Side-chain substitutions in a minibinder against a haloacid dehalogenase

A surface rich in alanine, proline and aliphatic side chains offers a binder few polar groups to pair with, apart from exposed backbone and scattered polar or charged residues. This was the problem posed by a site on a haloacid dehalogenase from Burkholderiales, approached here with a helical minibinder of 93 residues. All structures and outcomes were computed, and none was confirmed by experiment.

Target sequence: MAITRQCLSDQRVAEMVGIPERGLPPWRAAPWRYIIDLDGTLIRNGAALPGAAALLEALQGRYAIVSNNSTDTSVGLSRKLRRMGLAVAPAQLVLAGEMTVNWLRRTSPDAHVLLLGSPALRRYAQRMGCRLVEQDPDVVLLARDPHFDYRKLSLAVNALRAGARLVVSNPDLSHPGDNGTCVPETGTLLAALTACAEVRPECIIGKPAAGLFREGLRRLQAGPAQALMIGDNPATDAAGAVSLGMSFLLLGTEPGAEAQTPAQLLNTWCSGRQALPFRINTV

Starting binder sequence: RRIRSRFRSRMSSKDIRQLEQFLFFLRYLKTQDDSRTARMFIEVILFYFLRYYGFNDDEVEEFLEFLRDNPDLSYDELIDRFEELIRRLKRGR

Modelled complex:
Amino acid sequence: MAITRQCLSDQRVAEMVGIPERGLPPWRAAPWRYIIDLDGTLIRNGAALPGAAALLEALQGRYAIVSNNSTDTSVGLSRKLRRMGLAVAPAQLVLAGEMTVNWLRRTSPDAHVLLLGSPALRRYAQRMGCRLVEQDPDVVLLARDPHFDYRKLSLAVNALRAGARLVVSNPDLSHPGDNGTCVPETGTLLAALTACAEVRPECIIGKPAAGLFREGLRRLQAGPAQALMIGDNPATDAAGAVSLGMSFLLLGTEPGAEAQTPAQLLNTWCSGRQALPFRINTV
Amino acid sequence: RRIRSRFRSRMSSKDIRQLEQFLFFLRYLKTQDDSRTARMFIEVILFYFLRYYGFNDDEVEEFLEFLRDNPDLSYDELIDRFEELIRRLKRGR
Repeated sequence: MAITRQCLSDQRVAEMVGIPERGLPPWRAAPWRYIIDLDGTLIRNGAALPGAAALLEALQGRYAIVSNNSTDTSVGLSRKLRRMGLAVAPAQLVLAGEMTVNWLRRTSPDAHVLLLGSPALRRYAQRMGCRLVEQDPDVVLLARDPHFDYRKLSLAVNALRAGARLVVSNPDLSHPGDNGTCVPETGTLLAALTACAEVRPECIIGKPAAGLFREGLRRLQAGPAQALMIGDNPATDAAGAVSLGMSFLLLGTEPGAEAQTPAQLLNTWCSGRQALPFRINTV
Repeated sequence: RRIRSRFRSRMSSKDIRQLEQFLFFLRYLKTQDDSRTARMFIEVILFYFLRYYGFNDDEVEEFLEFLRDNPDLSYDELIDRFEELIRRLKRGR
């Protein structure tokens, strides 16, 4: 066996993993629909990336934004995005926090819920009819809780040890903060709970799991074969999208990205000078 | 102009952190008892790292060949082997 430091060809890798190739249609062609990541794709550090507004305008009526954000509500995030110059309606935002609350309302409408999350998500859950309690919950709902503390850890652990179910908005362990700091995420809180209570989540709604993608497709009235995921994170965006039969387009500063910004993507698509990348993660 | 040297495209600390966060998610997938789904996710992620970042890594190539040659791995063995790969990639930085 002569295993050397040779690179695998794109074709060889595709054959090994069994991912079918599929041509990428023009971004404006009907009936195509778009699932678009938010952080790192359309915005960064509280500001819109170049061309984000123009891209969303060009795709108006044909996109949904999916995000593992479990801290904001769609109404609140829509207002934040408007202040960045992005006209995105709440109905176009599929957020892990809200979708976890919605999932719980559908599957367990009478459950008493211990919610670990932001004040905004708590208000959303109350508005949706969740019965929020601290004592004897049926379910612990864990999202990103910026006010997480030892008391909340103790409440959740003891509820889980007493038999409460565990549902989680997203698996992210951290995200980058200012000056290279690490901001702990929902997954870090989850690790603390599971280390002590020895339970596993019944579900995790956020990417790369299917839930956000399926909800985005539902809102767009599209099947996965008619949809393109645009994102900057292979481990969540590509893995989730491709597992459902969607095409994926990588956007970002990495060497293999199709474009670094929405503006560059639009220039490529609108100019017609570069053939669309039929080779992008197509099935 | 694309980066052409595969030796300059080694996985970054960011890339390894992404794989580690995904390993955490895979531990969740064990509750679904679905090693086929976990395998597909691992393969897609590694395919994108090989293809789009242009790096060459014999250990990733060997791992993908191992997966193809062993379609009936238990979930626990699949996860243990993926974690071992991540450790080796960290040492090779």

Each variant was made from, and compared with, the best design so far. All substitutions were in the binder.

R68Y replaced a helix 3 arginine that had no steady contact with the target. The predicted effect was inconsequential, and the starting design was kept. Tyr68 reached target Met16 in a shifted pose, without evident benefit.

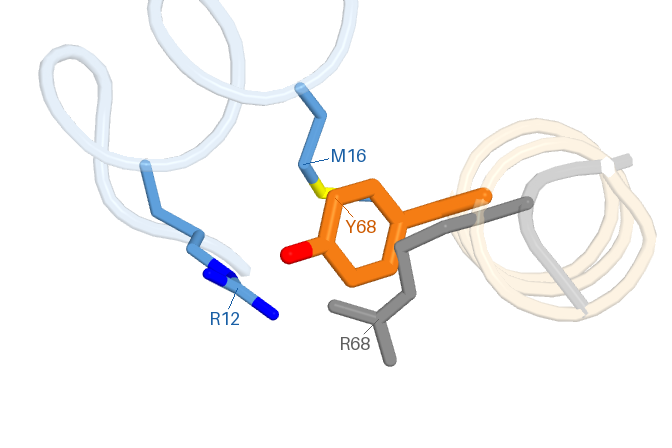
R68Y beside target Arg12 and Met16, with the old side chain gray, the new one orange and target residues blue. Here and below, any dashes link polar atoms that lie close in one sampled model; only those that persist from model to model count as bonds in the text.

F41M replaced a helix 2 phenylalanine lying against target Pro208, Ala239 and Ser243. Predicted binding went up greatly, and the substitution was carried forward. Met41 touched the same residues, so the contacts alone did not explain the gain; a flexible chain may have fitted among them better than a rigid ring.

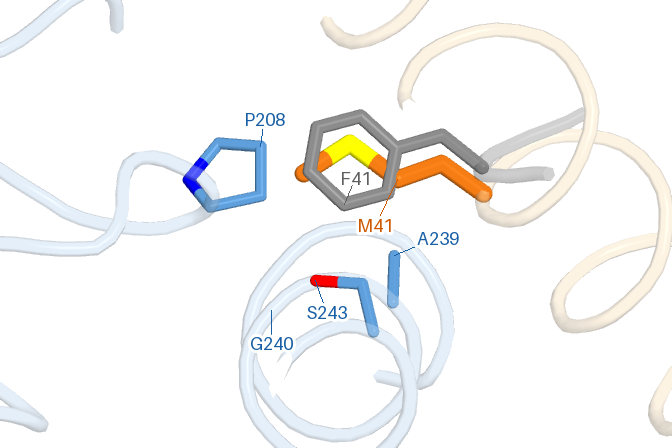
F41M with target Pro208, Ala239, Gly240 and Ser243.

L64G removed a helix 3 side chain that rested on target Met16. When it was introduced, modelled binding held steady, and it was not adopted. The pose shifted and Gly64 made no lasting contact, suggesting that the leucine contributed little.

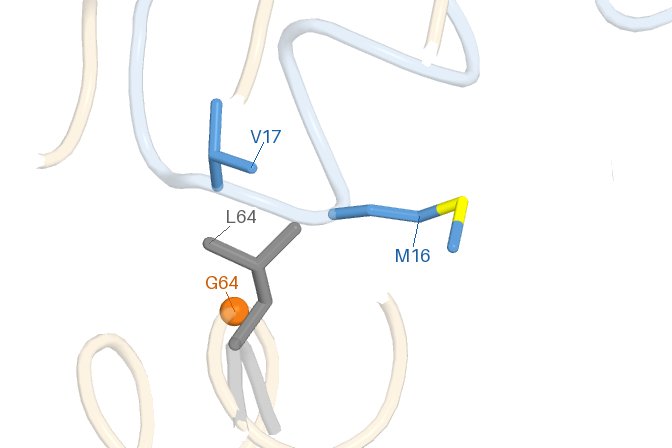
L64G near target Met16 and Val17.

Q21A shortened a helix 1 glutamine that lay against target Leu173 and hydrogen-bonded to the backbone of Leu173 and Ser174. The binder's predicted grip stayed much as it was, and Gln21 was retained. Ala21 only grazed Leu173 in a shifted pose, so these hydrogen bonds appeared dispensable.

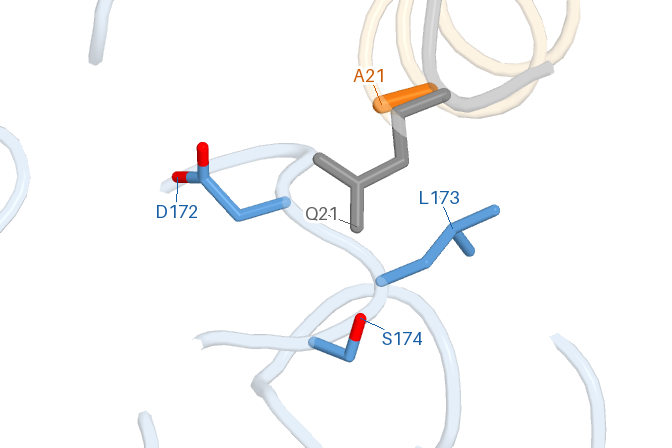
Q21A with target Asp172, Leu173 and Ser174.

V44T and Y52K altered helix 2, where Val44 touched target Ala238, Ala239 and Val242, and Tyr52 touched target Leu250 and Gly256. The pair was predicted to be beneficial and was carried forward. Thr44 kept the valine's contacts and added target Ile19, while Lys52 met target Pro255 and formed a salt bridge with Glu254. Binder Arg51 gained a salt bridge to target Glu258 and a hydrogen bond to the Gly256 backbone. Charge pairing with this acidic loop plausibly helped, although neither substitution was tested alone.

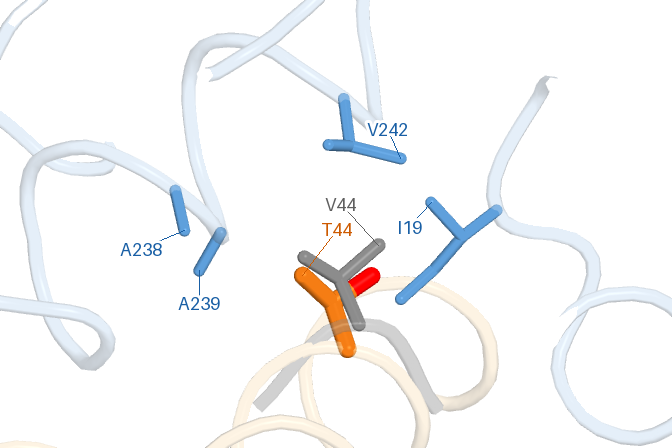
V44T with target Ile19, Ala238, Ala239 and Val242.

T37S, T44W, F47V and K52L came together in helix 2. Thr37 had grazed target Ser243, Thr44 and Lys52 held the contacts just described, and Phe47 touched target Val13, Ile19 and Phe278. Computed binding went down, and the variant was set aside. Trp44 reached target Phe248, while binder Tyr48 lost target Ala238 and Phe248, suggesting that the large indole displaced its neighbor. Val47 met target Val17, and Leu52 gave up the salt bridge, but the individual effects could not be separated.

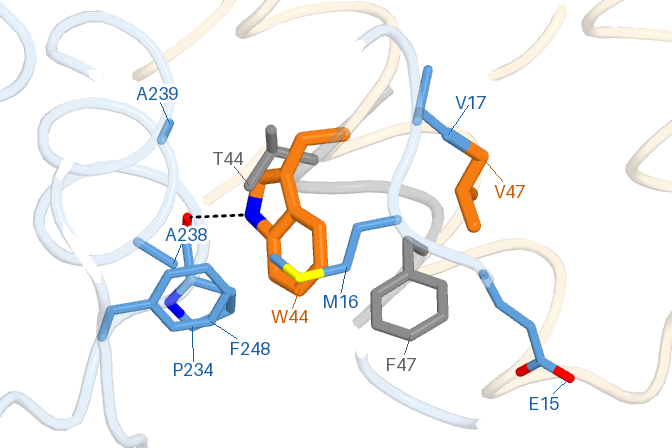
T44W and F47V with target Met16, Val17, Pro234, Ala238 and Phe248.

Q18Y, Y28M, L29I and I45V spanned helices 1 and 2. Gln18 had brushed target residues 233 to 235, Tyr28 touched target Pro201, Cys203 and Ile204, Leu29 had no steady partner, and Ile45 touched target Ala235 and Ala239. When these were introduced, predicted binding improved, and all four were carried forward. In a shifted pose, Tyr18 met target Asn233, Met28 target Leu190 and Pro201, Ile29 target Ile204, and Val45 target Ala235. Binder Gln21 also gained hydrogen bonds to the target backbone. Helix 1 may have seated better, though no single substitution could be credited.

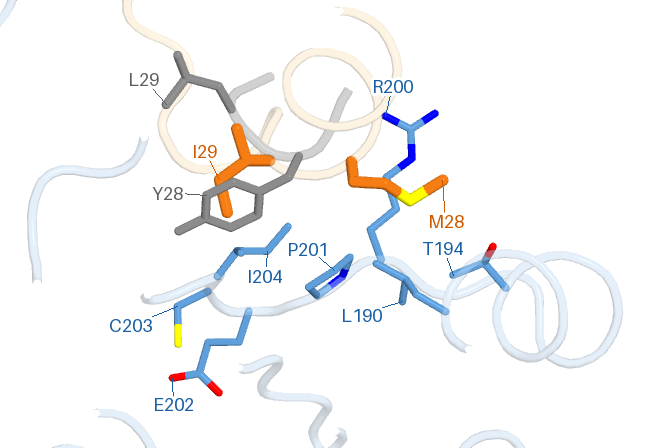
Y28M and L29I with target Leu190, Pro201, Cys203 and Ile204.

R1I, F25H, V45T and K52L replaced the noncontacting Arg1, Phe25 on target Pro171, Ile204, Pro208 and Ala209, Val45 on target Ala235, and Lys52 on target Glu254. The modelled grip was about the same, and the set was not kept. His25 preserved the ring's contacts except Ala209, and Thr45 added target Pro234. Leu52 lost the salt bridge but gained target Leu250, Ala257 and a backbone hydrogen bond with Gly256, so gains may have offset losses.

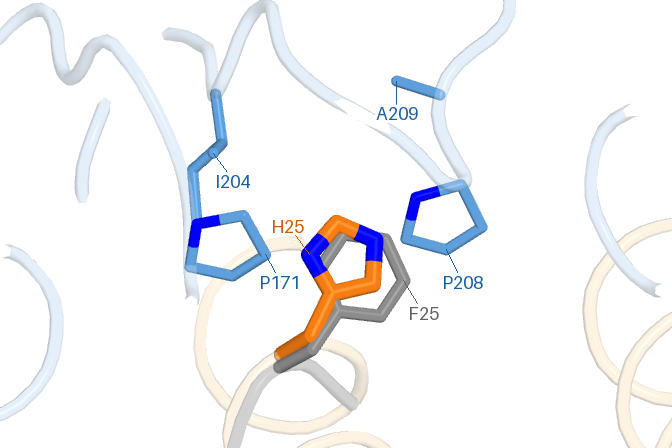
F25H with target Pro171, Ile204, Pro208 and Ala209.

D15E, E20F, F25L and Y48F were combined next. Asp15 had sat near the like charge of target Glu254, Glu20 grazed target Leu173, Phe25 covered the patch around target Pro208, and Tyr48 touched target Pro234, Ala238 and Phe248. The variant was predicted to be strongly detrimental and was dropped. No reliable pose emerged, leaving the cause unresolved; losing the ring at position 25 or the hydroxyl at 48 were among the possibilities.

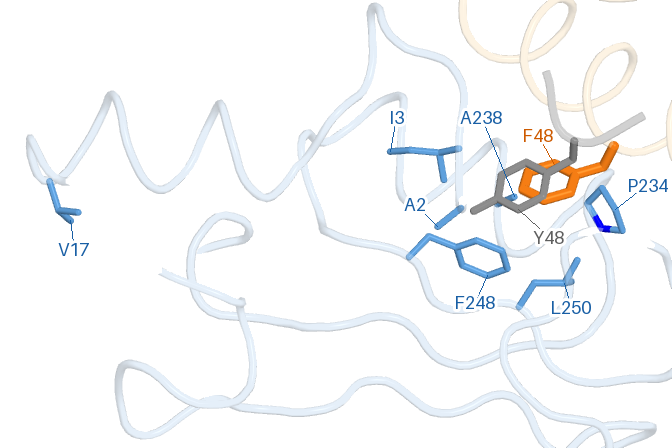
Y48F with target Val17, Pro234, Ala238, Phe248 and Leu250.

Y18L, R27E, T31M and M41I changed Tyr18 on target Asn233, Arg27 with its backbone hydrogen bond to target Arg200, Thr31 at the edge of target Pro201, and Met41 on target Pro208, Ala239 and Ser243. Predicted binding went down sharply, and the set was discarded. The binder could not be placed with confidence. Branched isoleucine may have fitted poorly where methionine had outperformed phenylalanine, but the other changes, including a charge reversal, could also have been responsible.

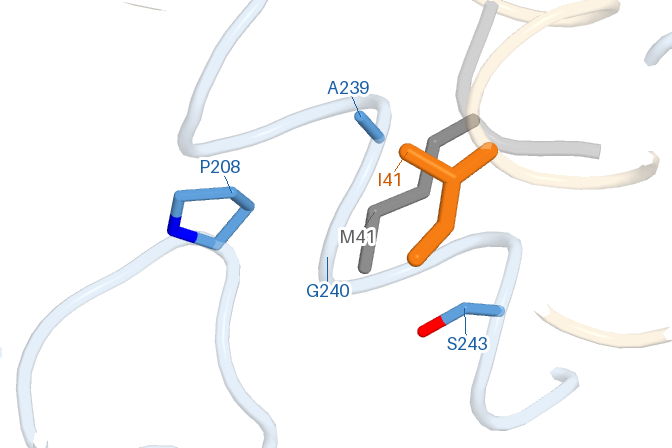
M41I with target Pro208, Ala239, Gly240 and Ser243.

F22Y and R51F replaced Phe22, which lay on target Pro208 and Ala235, and Arg51, which now only skimmed target Val13, Val17 and Gly256. When both were introduced, computed binding declined steeply, and neither was kept. Tyr22 retained only Pro208, Phe51 settled against target Val13 and Ile19, and binder Gln21 lost its hydrogen bonds. Either a hydroxyl in a nonpolar patch or the new ring at 51 might have forced the accompanying shift in pose.

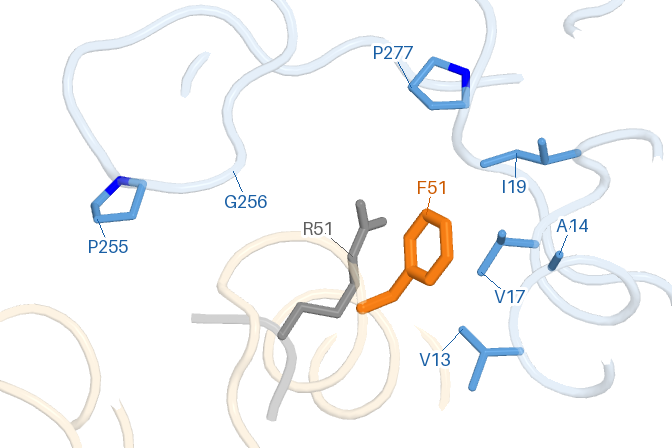
R51F with target Val13, Val17, Ile19 and Gly256.

D69R reversed the charge of a helix 3 residue with no steady target contact. The expected grip was left as it was, and Asp69 stayed. Arg69 likewise found no partner, which probably explained the indifference, although binder Phe47 reached target Ile280.

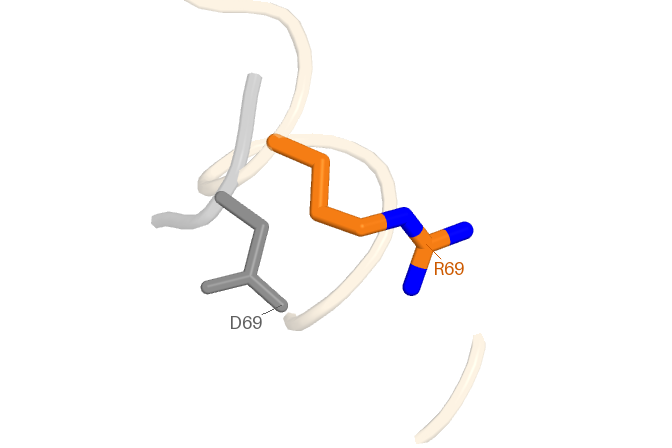
D69R, with no target residue close enough to be drawn.

K14R exchanged a helix 1 lysine that formed a salt bridge with target Glu254. The change was computed to be inconsequential and was not adopted. Arg14 made the same bridge, consistent with either cation serving there.

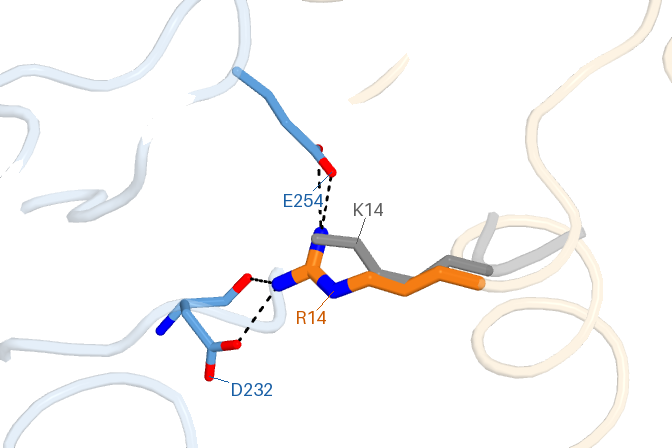
K14R with target Asp232 and Glu254.

I3R, at a loop position without steady contact, was then paired with K14R at the same bridging lysine. Predicted binding stayed put, as did the best design so far. Neither arginine held on to the target, while binder Gln32 gained a hydrogen bond to the backbone of target Glu202. The bridge was apparently dispensable or compensated in the shifted pose.

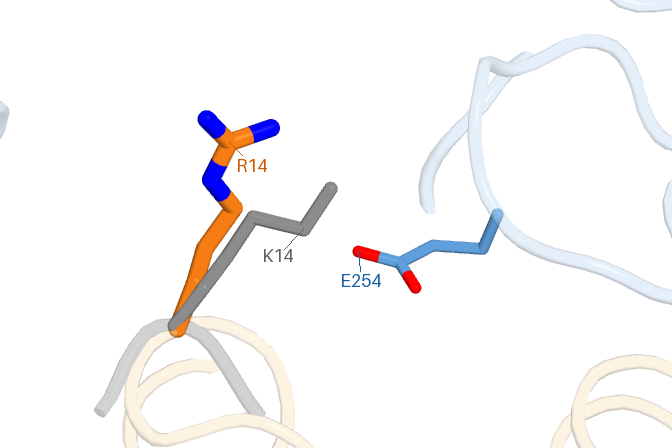
K14R with target Glu254.

F47Q replaced a helix 2 ring that by now rested on target Leu8 and Met16. When it was introduced, modelled binding held steady, and Phe47 was retained. Gln47 had no stable contact, but the binder moved and its Tyr18 hydrogen-bonded to target Asp232, one of several new contacts that may have balanced the losses.

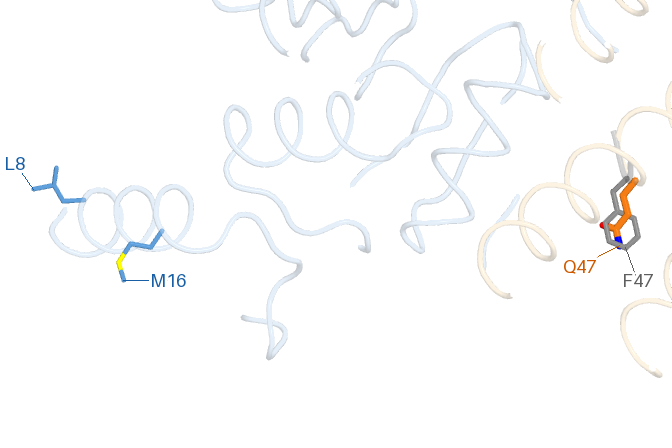
F47Q with target Leu8 and Met16.

F22W, F24D, T44I and Y48W altered Phe22 on target Pro208 and Ala235, Phe24 on target Leu173, Gly187, Leu190 and Ala191, Thr44 on target Ala238 and Val242, and Tyr48 on target Pro234, Ala238 and Phe248. The predicted grip was greatly loosened, and the variant was rejected. Trp22 and Ile44 kept their predecessors' partners, Trp48 traded Ala238 and Phe248 for target Leu250 and Gly256, and Asp24 lost steady contact altogether. A carboxylate is costly to bury against nonpolar residues, making F24D a likely but unisolated contributor.

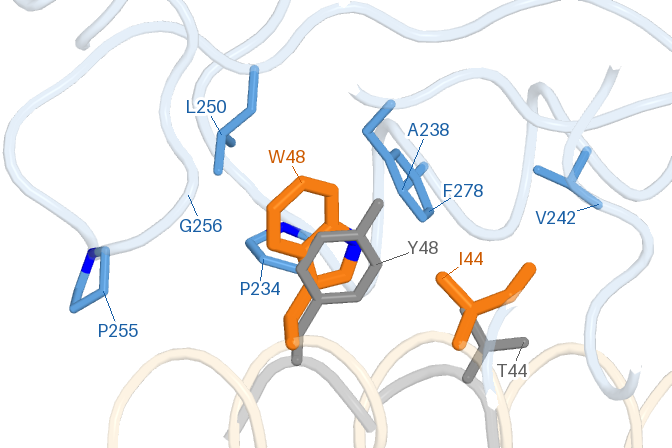
Y48W and T44I with target Pro234, Ala238, Val242, Leu250 and Gly256.

T31M lengthened a loop residue that lightly touched target Pro201. Its predicted effect was inconsequential, and it was not kept. Met31 made no steady contact, and the result suggested that this substitution alone had not caused the earlier decline with Y18L, R27E and M41I.

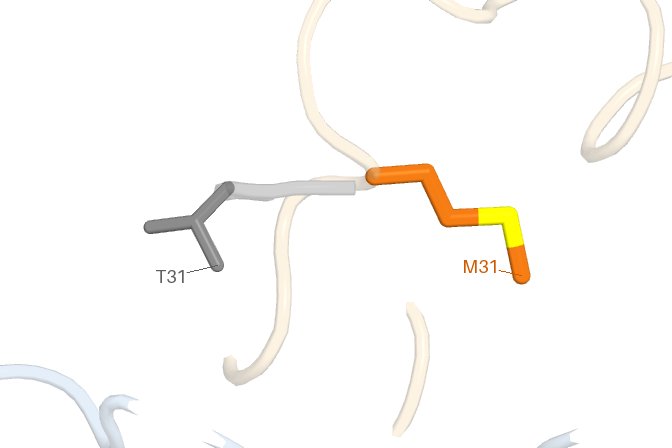
T31M, with the old binder laid onto the new pose and no target residue close enough to be drawn.

The best design overall carried Q18Y, Y28M, L29I, F41M, V44T, I45V and Y52K. It was predicted to bind far better than the start, with a confidently modelled interface.

Final binder sequence: RRIRSRFRSRMSSKDIRYLEQFLFFLRMIKTQDDSRTARMMIETVLFYFLRKYGFNDDEVEEFLEFLRDNPDLSYDELIDRFEELIRRLKRGR

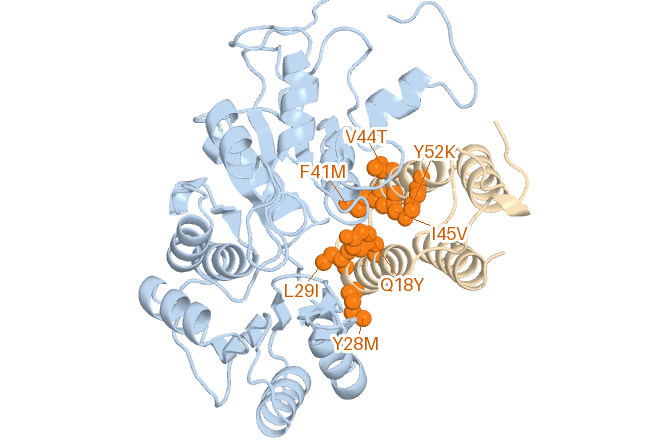
The final complex, with the target pale blue, the binder pale orange and side chains that differ from the start as orange spheres.

The predictions favored a largely nonpolar face on binder helices 1 and 2. The clearest preference was for flexible methionine over phenylalanine at position 41, against target Pro208, Ala239 and Ser243. The favored design kept rings at binder positions 22, 24, 25 and 48, covering the target around Leu173, Leu190, Pro208 and Pro234, although these were varied only in combinations and histidine was tolerated at 25. Also favored, in groups, were Tyr18, aliphatic Met28 and Ile29, compact Thr44 and Val45 against the target's alanine-rich stretch, and Lys52 beside target Glu254, whose salt bridge appeared replaceable.

Single changes at binder positions 14, 21, 31, 47, 64, 68 and 69 made little predicted difference. The predictions disfavored combinations that put a charge at 24, tryptophan at 44 or 48, leucine at 25 with phenylalanine at 48, isoleucine at 41, or tyrosine at 22 with phenylalanine at 51.